The target is UPF0250 protein MESMUL_06280 from Sutterellaceae.

Target sequence: MASSDSEKLLKFPSLFPIKVVGVAREGFTSEIHACVLDLVPDFDPESLENRLSSKGNYQSVTVRVIAQSQEHLDQIYLALNKIDGVKFIL

Starting nanobody, numbered sequentially rather than by an antibody scheme: QVQLQESGGGLEQPGGSLRLSCATSGVTSTDTTMGWYRQAPGKQRELVATFFVNGRTKYADFVEGRFTISRDNAKNTVYLQMNGLRPEDTAVYYCHADVYDDEELIFESYWGQGTQVTVSS

Backbone model:
Amino acid sequence: MASSDSEKLLKFPSLFPIKVVGVAREGFTSEIHACVLDLVPDFDPESLENRLSSKGNYQSVTVRVIAQSQEHLDQIYLALNKIDGVKFIL
Amino acid sequence: QVQLQESGGGLEQPGGSLRLSCATSGVTSTDTTMGWYRQAPGKQRELVATFFVNGRTKYADFVEGRFTISRDNAKNTVYLQMNGLRPEDTAVYYCHADVYDDEELIFESYWGQGTQVTVSS
């Protein structure tokens, strides 16, 4: 998770695992995939993982992205948060 | 299962100090947002302080720098140091945990039983 106030130096480019959790629905994974491809053209789709909650009400999609800068990482988080049904991002 | 147990409440005079403790079990303290809330008679429960997973803290405006939330991970305990107590601080103080449940992909709230703080007028 990127932090704007960290005293520690984040190094870029770097690989960031991002877990997006939302209400389970058809199209959730494909919308996240499309969003990431738009912002990270070299994203490896085989690295994408998804899972339903045990009761099936929620879904997580984990993407592993190489972010080029803090601004790039922030753009990715902002775009993902706008997808319908997203509850939170870890 | 998550359990929270508060202690450290009591009777104090204005300007006095108390340290509240919240012993936790069934949580990974580094992965859990913890907090203190209070409820005075006839009022709604209100946030006092939050200790976020990343170590940041947040305080309600009425705290005015008088209280400090902290965490001792080795003891699985969260504290509220209360200084400069006022009669308005009289309330039941509750420990709160916002716990991530990975199987259900949700956050759940857990509450302690509460500890009474009374500041004489």
């Amino acid at each position: 998770m990127a932090s704007s106030d960290s005293e520690k130096l984040l190094k870029f480019p770097s690989l960031f695992p991002i877990k997006v959790v939302g209400v389970a629905r058809e199209g959730f994974t494909s919308e996240i995939h499309a969003c990431v491809l738009d912002l990270v053209p070299d994203f490896d789709p085989e690295s994408l993982e998804n899972r339903l909650s045990s009761k099936g009400n929620y879904q997580s999609v984990t993407v592993r992205v190489i972010a080029q800068s803090q601004e790039h990482l922030d753009q990715i988080y902002l775009a993902l948060n706008k997808i319908d049904g997203v509850k939170f991002i870890l | 299962q998550v359990q929270l147990q508060e202690s450290g409440g009591g009777l104090e005079q204005p300007g006095g100090s108390l340290r509240l403790s919240c012993a936790t079990s069934g949580v990974t303290s580094t992965d859990t947002t913890m907090g203190w809330y209070r409820q005075a008679p006839g009022k709604q429960r209100e946030l006092v302080a939050t200790f976020f997973v990343n170590g940041r803290t947040k305080y309600a405006d009425f705290v005015e720098g008088r209280f400090t939330i902290s965490r001792d991970n080795a003891k699985n305990t969260v504290y509220l140091q209360m200084n400069g107590l006022r009669p308005e601080d009289t309330a039941v103080y509750y420990c709160h945990a916002d716990v991530y449940d990975d199987e259900e992909l949700i956050f759940e709230s857990y509450w302690g039983q509460g500890t009474q703080v009374t500041v004489s007028s």

All structures and binding outcomes here are computed predictions, not laboratory measurements.

Q: With the starting nanobody as the reference, what does Phe52Tyr in CDR2 do?

A: Predicted affinity is essentially unchanged, and the reference stays. Neither ring makes a consistent contact with the target, so the added hydroxyl has no evident partner.

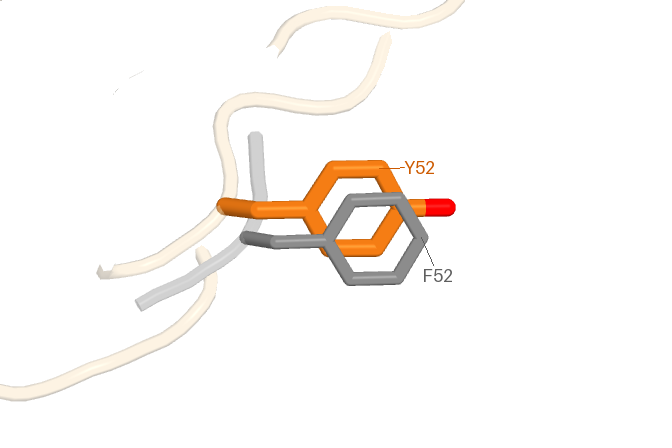
Phe52Tyr, with the old side chain gray and the new one orange; target residues, blue in these close-ups, are too distant to appear here. Throughout, dashed lines are the polar contacts of just the one model drawn; the description keeps to bonds found in a majority of the models.

Q: What happens with Phe52Tyr/Arg56Tyr, both in CDR2?

A: The modelled interface improves, and this mutant becomes the reference. Neither position had a lasting contact before. Now the nanobody repositions: Tyr56 lies against target Leu73, Asp74 and Tyr77 and hydrogen-bonds to Asp74, while Tyr52 meets target Tyr77 and Leu90. Binder Asn54 gains hydrogen bonds to the target's Pro17 backbone and Tyr77, although binder Tyr100 loses one to target Lys19.

Since Phe52Tyr alone was neutral, Tyr56 probably drives the gain, perhaps with help from Tyr52. Its ring and hydroxyl suit a helix face that mixes hydrophobic and acidic groups.

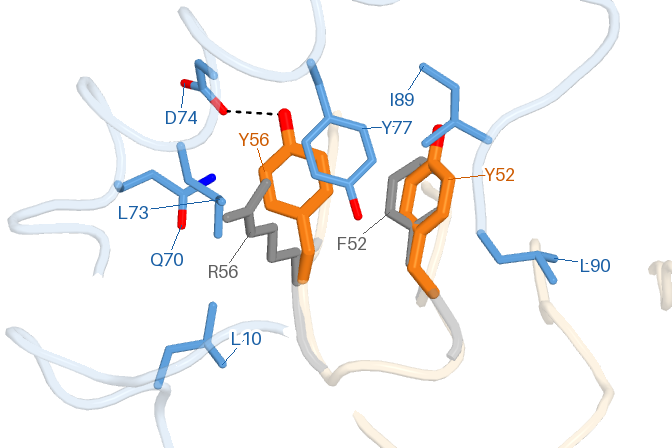
Phe52Tyr/Arg56Tyr near target Leu73, Asp74, Tyr77 and Leu90, with the old binder superimposed on the new pose.

Q: How does Asp102Glu in CDR3 compare?

A: It scores far below the reference and is dropped. Glutamate keeps aspartate's salt bridges to target Lys19 and Arg51 and its backbone hydrogen bond to Arg51. However, the binder moves: its Tyr52 leaves target Tyr77 and Leu90, and its Asn54 loses the bond to target Pro17. The longer side chain may preserve the charge pairing at the expense of CDR2's fit.

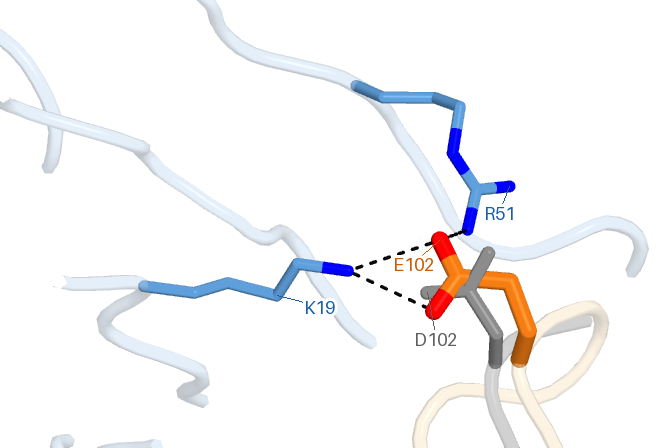
Asp102Glu beside target Lys19 and Arg51.

Q: What comes of Leu105Met/Phe107Ser in CDR3?

A: Predicted affinity is higher, and both substitutions enter the reference. Leu105 rested against the target's Ser53, Tyr58, Gln59 and Ser60; flexible methionine keeps these and also reaches Arg51 and Leu52. Ser107 still touches target Phe88, as the much bulkier phenylalanine did. This mutant alone cannot show which change matters.

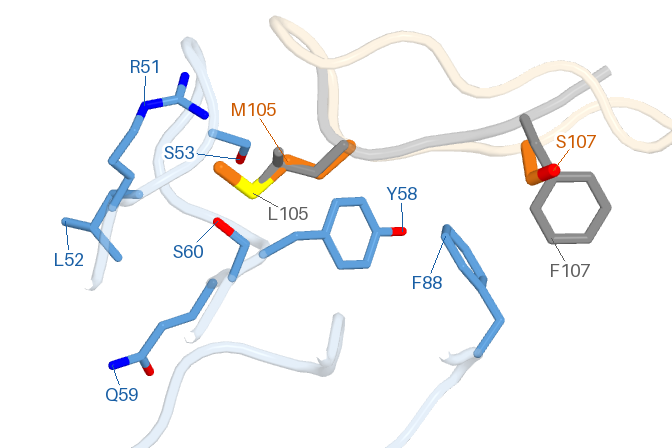
Leu105Met/Phe107Ser with target Arg51 to Ser53, Tyr58 to Ser60, and Phe88.

Q: How does Tyr56Lys/Asp102Pro, spanning CDR2 and CDR3, fare?

A: By the model it is far less likely to bind, and it is discarded. The complex is too uncertain for new contacts to be read. The substitutions remove both the ring on the target's Leu73 and Tyr77 and the charge paired with its Lys19 and Arg51, and proline also constrains the loop. Any of these could contribute.

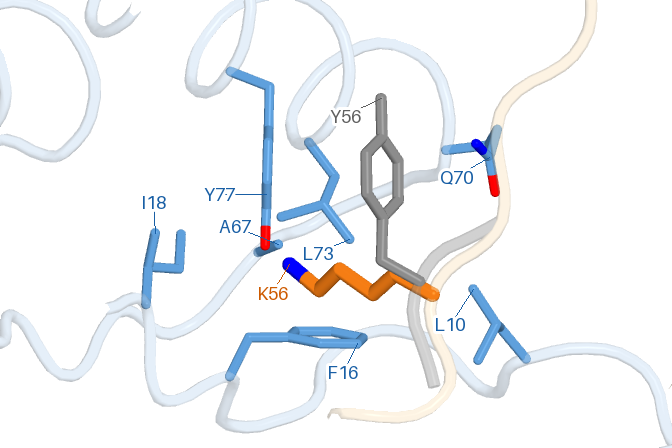
Tyr56Lys, superimposed on the reference pose, near target Gln70, Leu73 and Tyr77.

Q: What is the effect of Tyr52Arg/Glu103Lys?

A: The modelled interface deteriorates, so the reference holds. Arg52 keeps tyrosine's contacts with target Tyr77 and Leu90 and adds a hydrogen bond to the target's Ile89 backbone. Lys103 retains the backbone pairing with target Ser54. The contacts do not explain the decline, though added positive charge may be unwelcome near the target's Lys19 and Arg51.

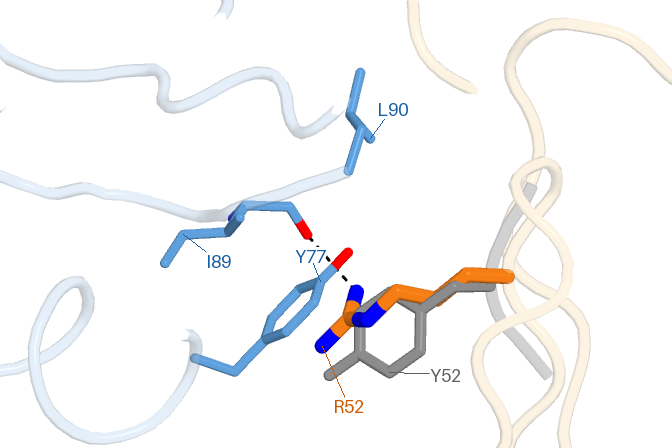
Tyr52Arg beside target Tyr77, Ile89 and Leu90.

Q: Where does Gly55Arg/Tyr56His in CDR2 land?

A: Below the reference, and it is set aside. Arg55 only grazes target Leu9 and Leu10, where glycine grazed Leu10. His56 still meets the target's Leu73 and Tyr77 and hydrogen-bonds to Asp74, adding a bond to Gln70. The smaller, more polar ring may cover the helix less well, or the loop may miss glycine's flexibility.

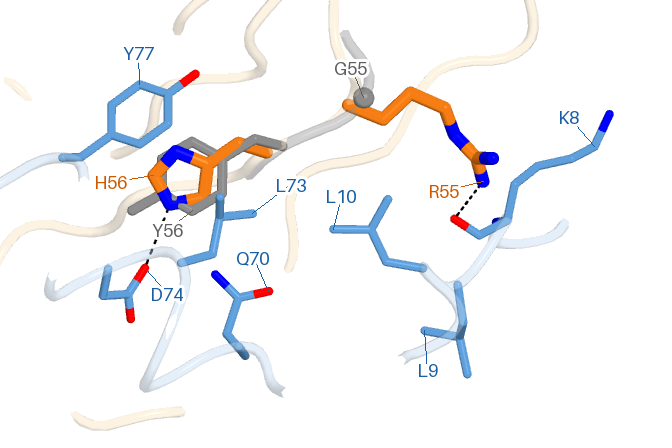
Gly55Arg/Tyr56His near target Leu9, Leu10, Gln70, Leu73, Asp74 and Tyr77.

Q: What does the model make of Asn54Leu/Glu104Asp?

A: Predicted affinity is lower, and neither substitution is kept. Binder Leu54 lies along the target's Phe16, Pro17 and Ile18 but cannot form asparagine's hydrogen bonds to Pro17 and Tyr77. Binder Tyr52 also loses target Leu90. Asp104 preserves glutamate's hydrogen bond to target Ser54, making the CDR2 change the likelier, though unproven, cause.

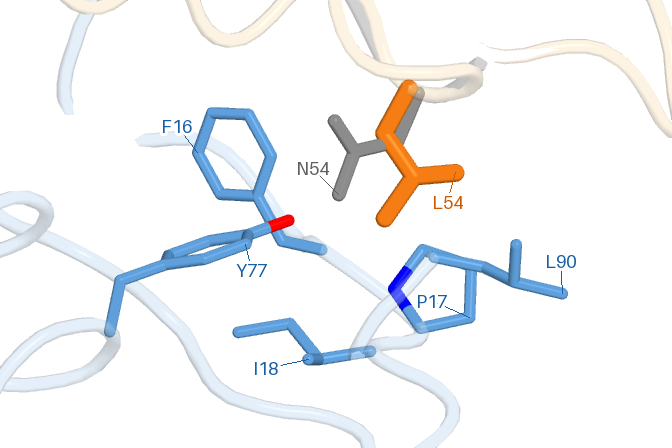
Asn54Leu among target Phe16, Pro17, Ile18 and Tyr77.

Q: What if Met105Leu restores the original residue there?

A: The mutant scores level with the reference, which keeps Met105. Leucine loses the contact with target Arg51 but covers the rest of the patch, so either hydrophobic side chain seems adequate. Because Ser107 is still present, this points to Phe107Ser as the main source of the earlier gain, for reasons the contacts leave unclear.

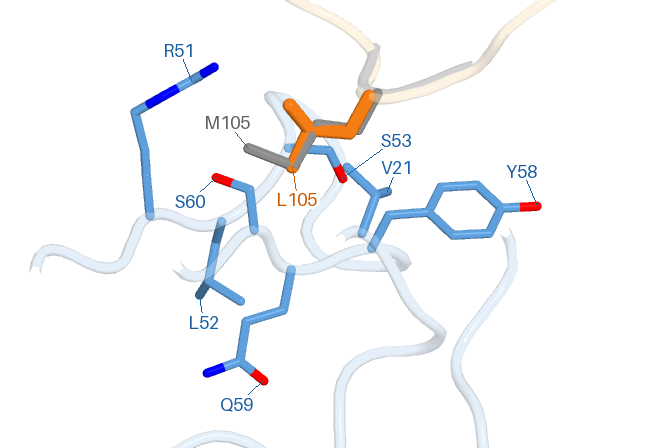
Met105Leu against target Arg51 to Ser53 and Tyr58 to Ser60.

Q: How does Asp102Glu/Glu103Gln in CDR3 perform?

A: It is about as likely to bind, by the model, and the reference is unchanged. Glu102 maintains the salt bridges to target Lys19 and Arg51, and Gln103 keeps the backbone bonds to target Ser54, which need no side-chain charge. Asp102Glu was very costly earlier, so its effect seems to depend on its surroundings, which now differ at binder positions 103, 105 and 107.

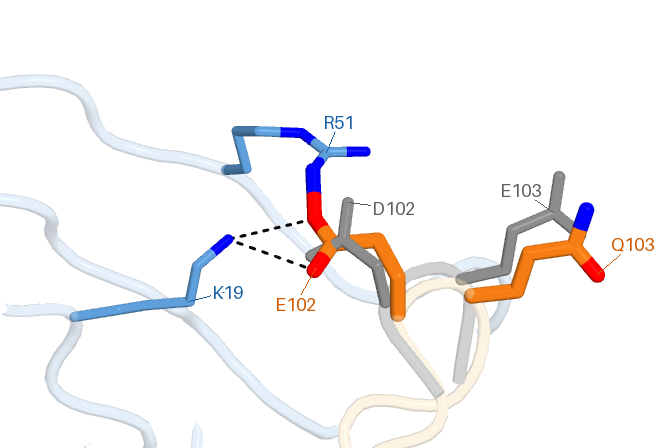
Asp102Glu/Glu103Gln with target Lys19 and Arg51.

Q: What follows from Asn54Ser in CDR2?

A: The modelled interface improves, making this the new reference. Serine gives up asparagine's hydrogen bond to the target's Pro17 backbone, but still touches Pro17 and bonds to Tyr77. Binder Val53 now reaches target Leu90. A smaller polar side chain plausibly lets the loop settle closer while keeping a useful bond.

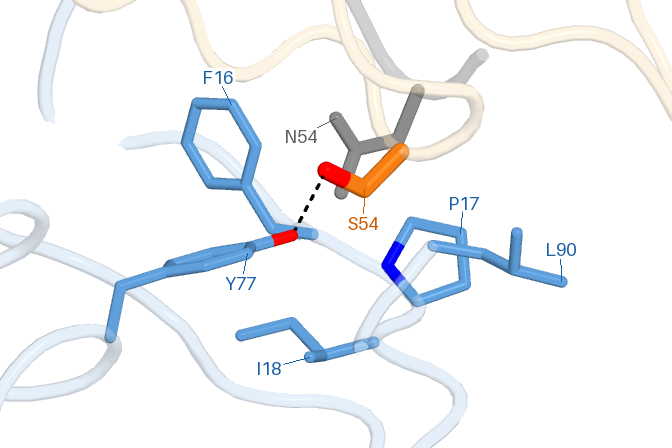
Asn54Ser near target Pro17, Tyr77 and Leu90.

Q: What about Ile106Val in CDR3?

A: Predicted affinity hardly moves, and Ile106 stays. Both side chains merely skim target Tyr58, Lys87 and Phe88, so removing a methyl group probably costs little.

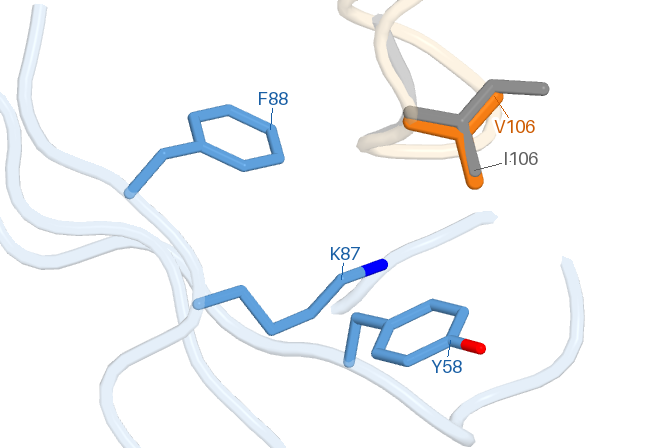
Ile106Val near target Tyr58, Lys87 and Phe88.

Q: How does Thr57Pro/Asp102Lys turn out?

A: It scores below the reference and is not adopted. Pro57 keeps threonine's backbone hydrogen bond to target Gln70 and adds contact with target Leu10. Lys102 loses both salt bridges and finds no stable partner. Placing a positive charge by the target's Lys19 and Arg51 is the likelier problem, although proline's share is not isolated.

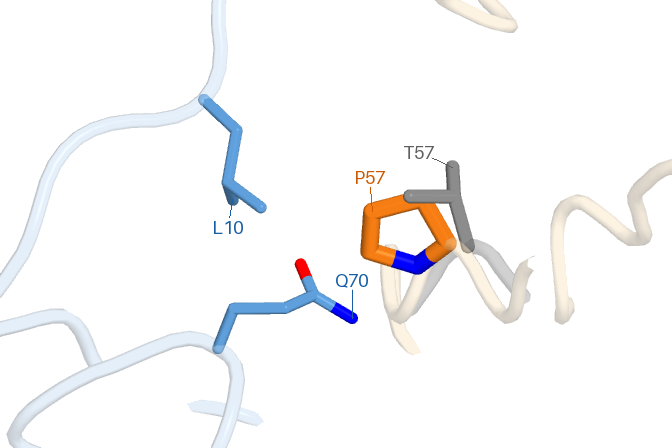
Thr57Pro beside target Leu10 and Gln70.

Q: What results from Ser54Tyr/Glu104His?

A: The mutant is less likely to bind, by the model, so the reference remains. Binder Tyr54 touches the target's Pro17 and Leu90 but lacks serine's hydrogen bond to Tyr77. His104, like the glutamate it replaces, only brushes target Ser53, Ser54 and Tyr58. The lost bond or extra bulk may be responsible, but the lost negative charge could also matter.

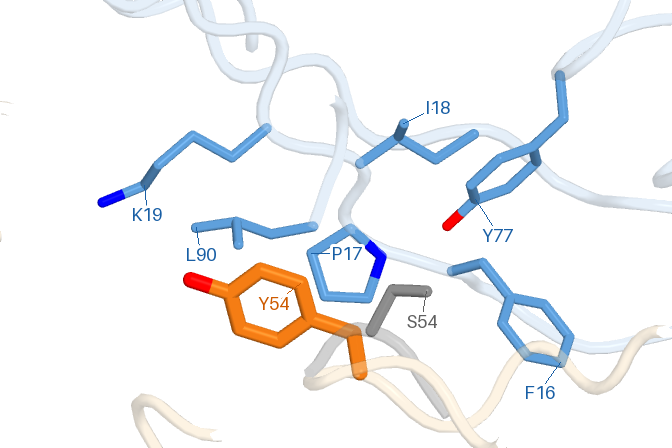
Ser54Tyr near target Pro17, Tyr77 and Leu90.

Q: What does Ser54Ala/Gly55Gln in CDR2 do?

A: Predicted affinity is lower, and the pair is left behind. Binder Ala54 still touches the target's Pro17 but has no hydroxyl for Tyr77. Gln55 makes only glancing contact with target Leu10 and Phe16, where glycine skimmed Phe16. Small size alone may not suffice at binder position 54, though replacing glycine could also hurt.

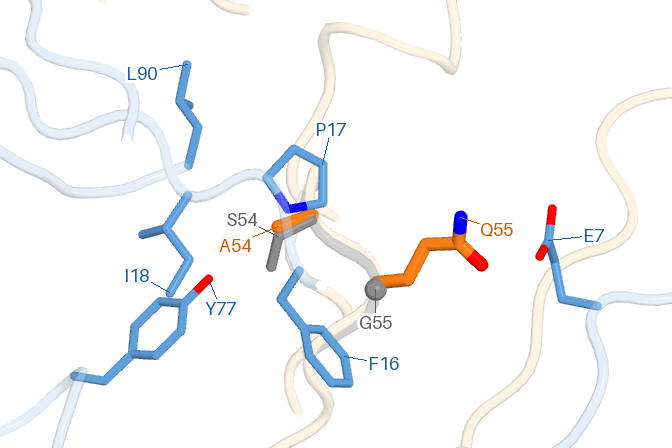
Ser54Ala/Gly55Gln near target Phe16, Pro17 and Tyr77.

Q: What happens when Tyr56Arg restores the starting residue?

A: The modelled interface deteriorates, and Tyr56 is retained. Arginine still reaches the target's Leu73 and Tyr77 and replaces the hydrogen bond to Asp74 with a salt bridge. This single substitution suggests that a broad aromatic ring is worth more on this helix than a charge pair.

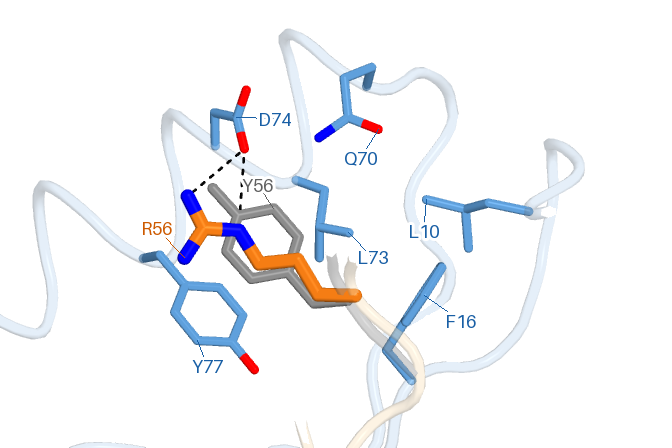
Tyr56Arg against target Leu73, Asp74 and Tyr77.

The best design overall carries Phe52Tyr/Asn54Ser/Arg56Tyr/Leu105Met/Phe107Ser. It scores far above the starting nanobody, and its interface is predicted with confidence.

Final sequence: QVQLQESGGGLEQPGGSLRLSCATSGVTSTDTTMGWYRQAPGKQRELVATFYVSGYTKYADFVEGRFTISRDNAKNTVYLQMNGLRPEDTAVYYCHADVYDDEEMISESYWGQGTQVTVSS

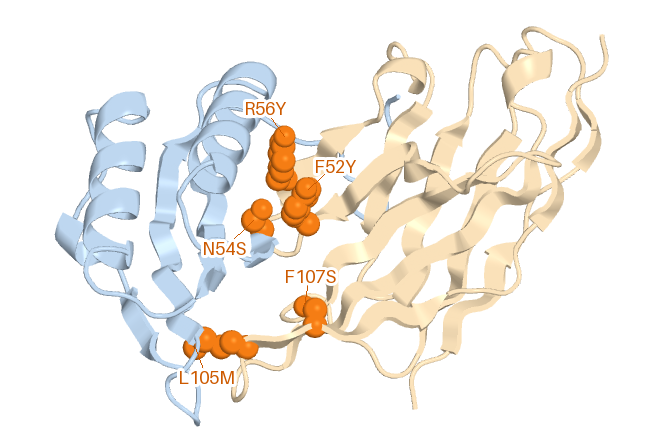
The final complex, with the target pale blue, the binder pale orange and side chains that differ from the start shown as orange spheres.

The predictions favor a binder that engages this target with both CDR2 and CDR3. In CDR2, they favor tyrosine at position 56, covering the target's Leu73 and Tyr77 while bonding to Asp74, and a small polar residue at 54, serine being the best tried, to bond with target Tyr77. Binder Tyr52 and Val53 add nonpolar contact around target Leu90, and the backbone at 57 bonds to target Gln70.

In CDR3, Tyr100 covers the target's Lys19, Val21, Phe88 and Leu90. Position 102 wants an acid facing target Lys19 and Arg51, most reliably aspartate. Position 103 pairs with target Ser54 through its backbone, methionine or leucine at 105 suits the patch around target Tyr58, and serine appears preferable to phenylalanine at 107.

The predictions argue against arginine at binder position 56. With less certainty, since these changes came in pairs, they also discourage losing the acid at 102, giving up the hydrogen bond at 54, replacing Gly55 and adding positive charge to either loop. An extra hydrogen bond or salt bridge does not by itself raise predicted affinity.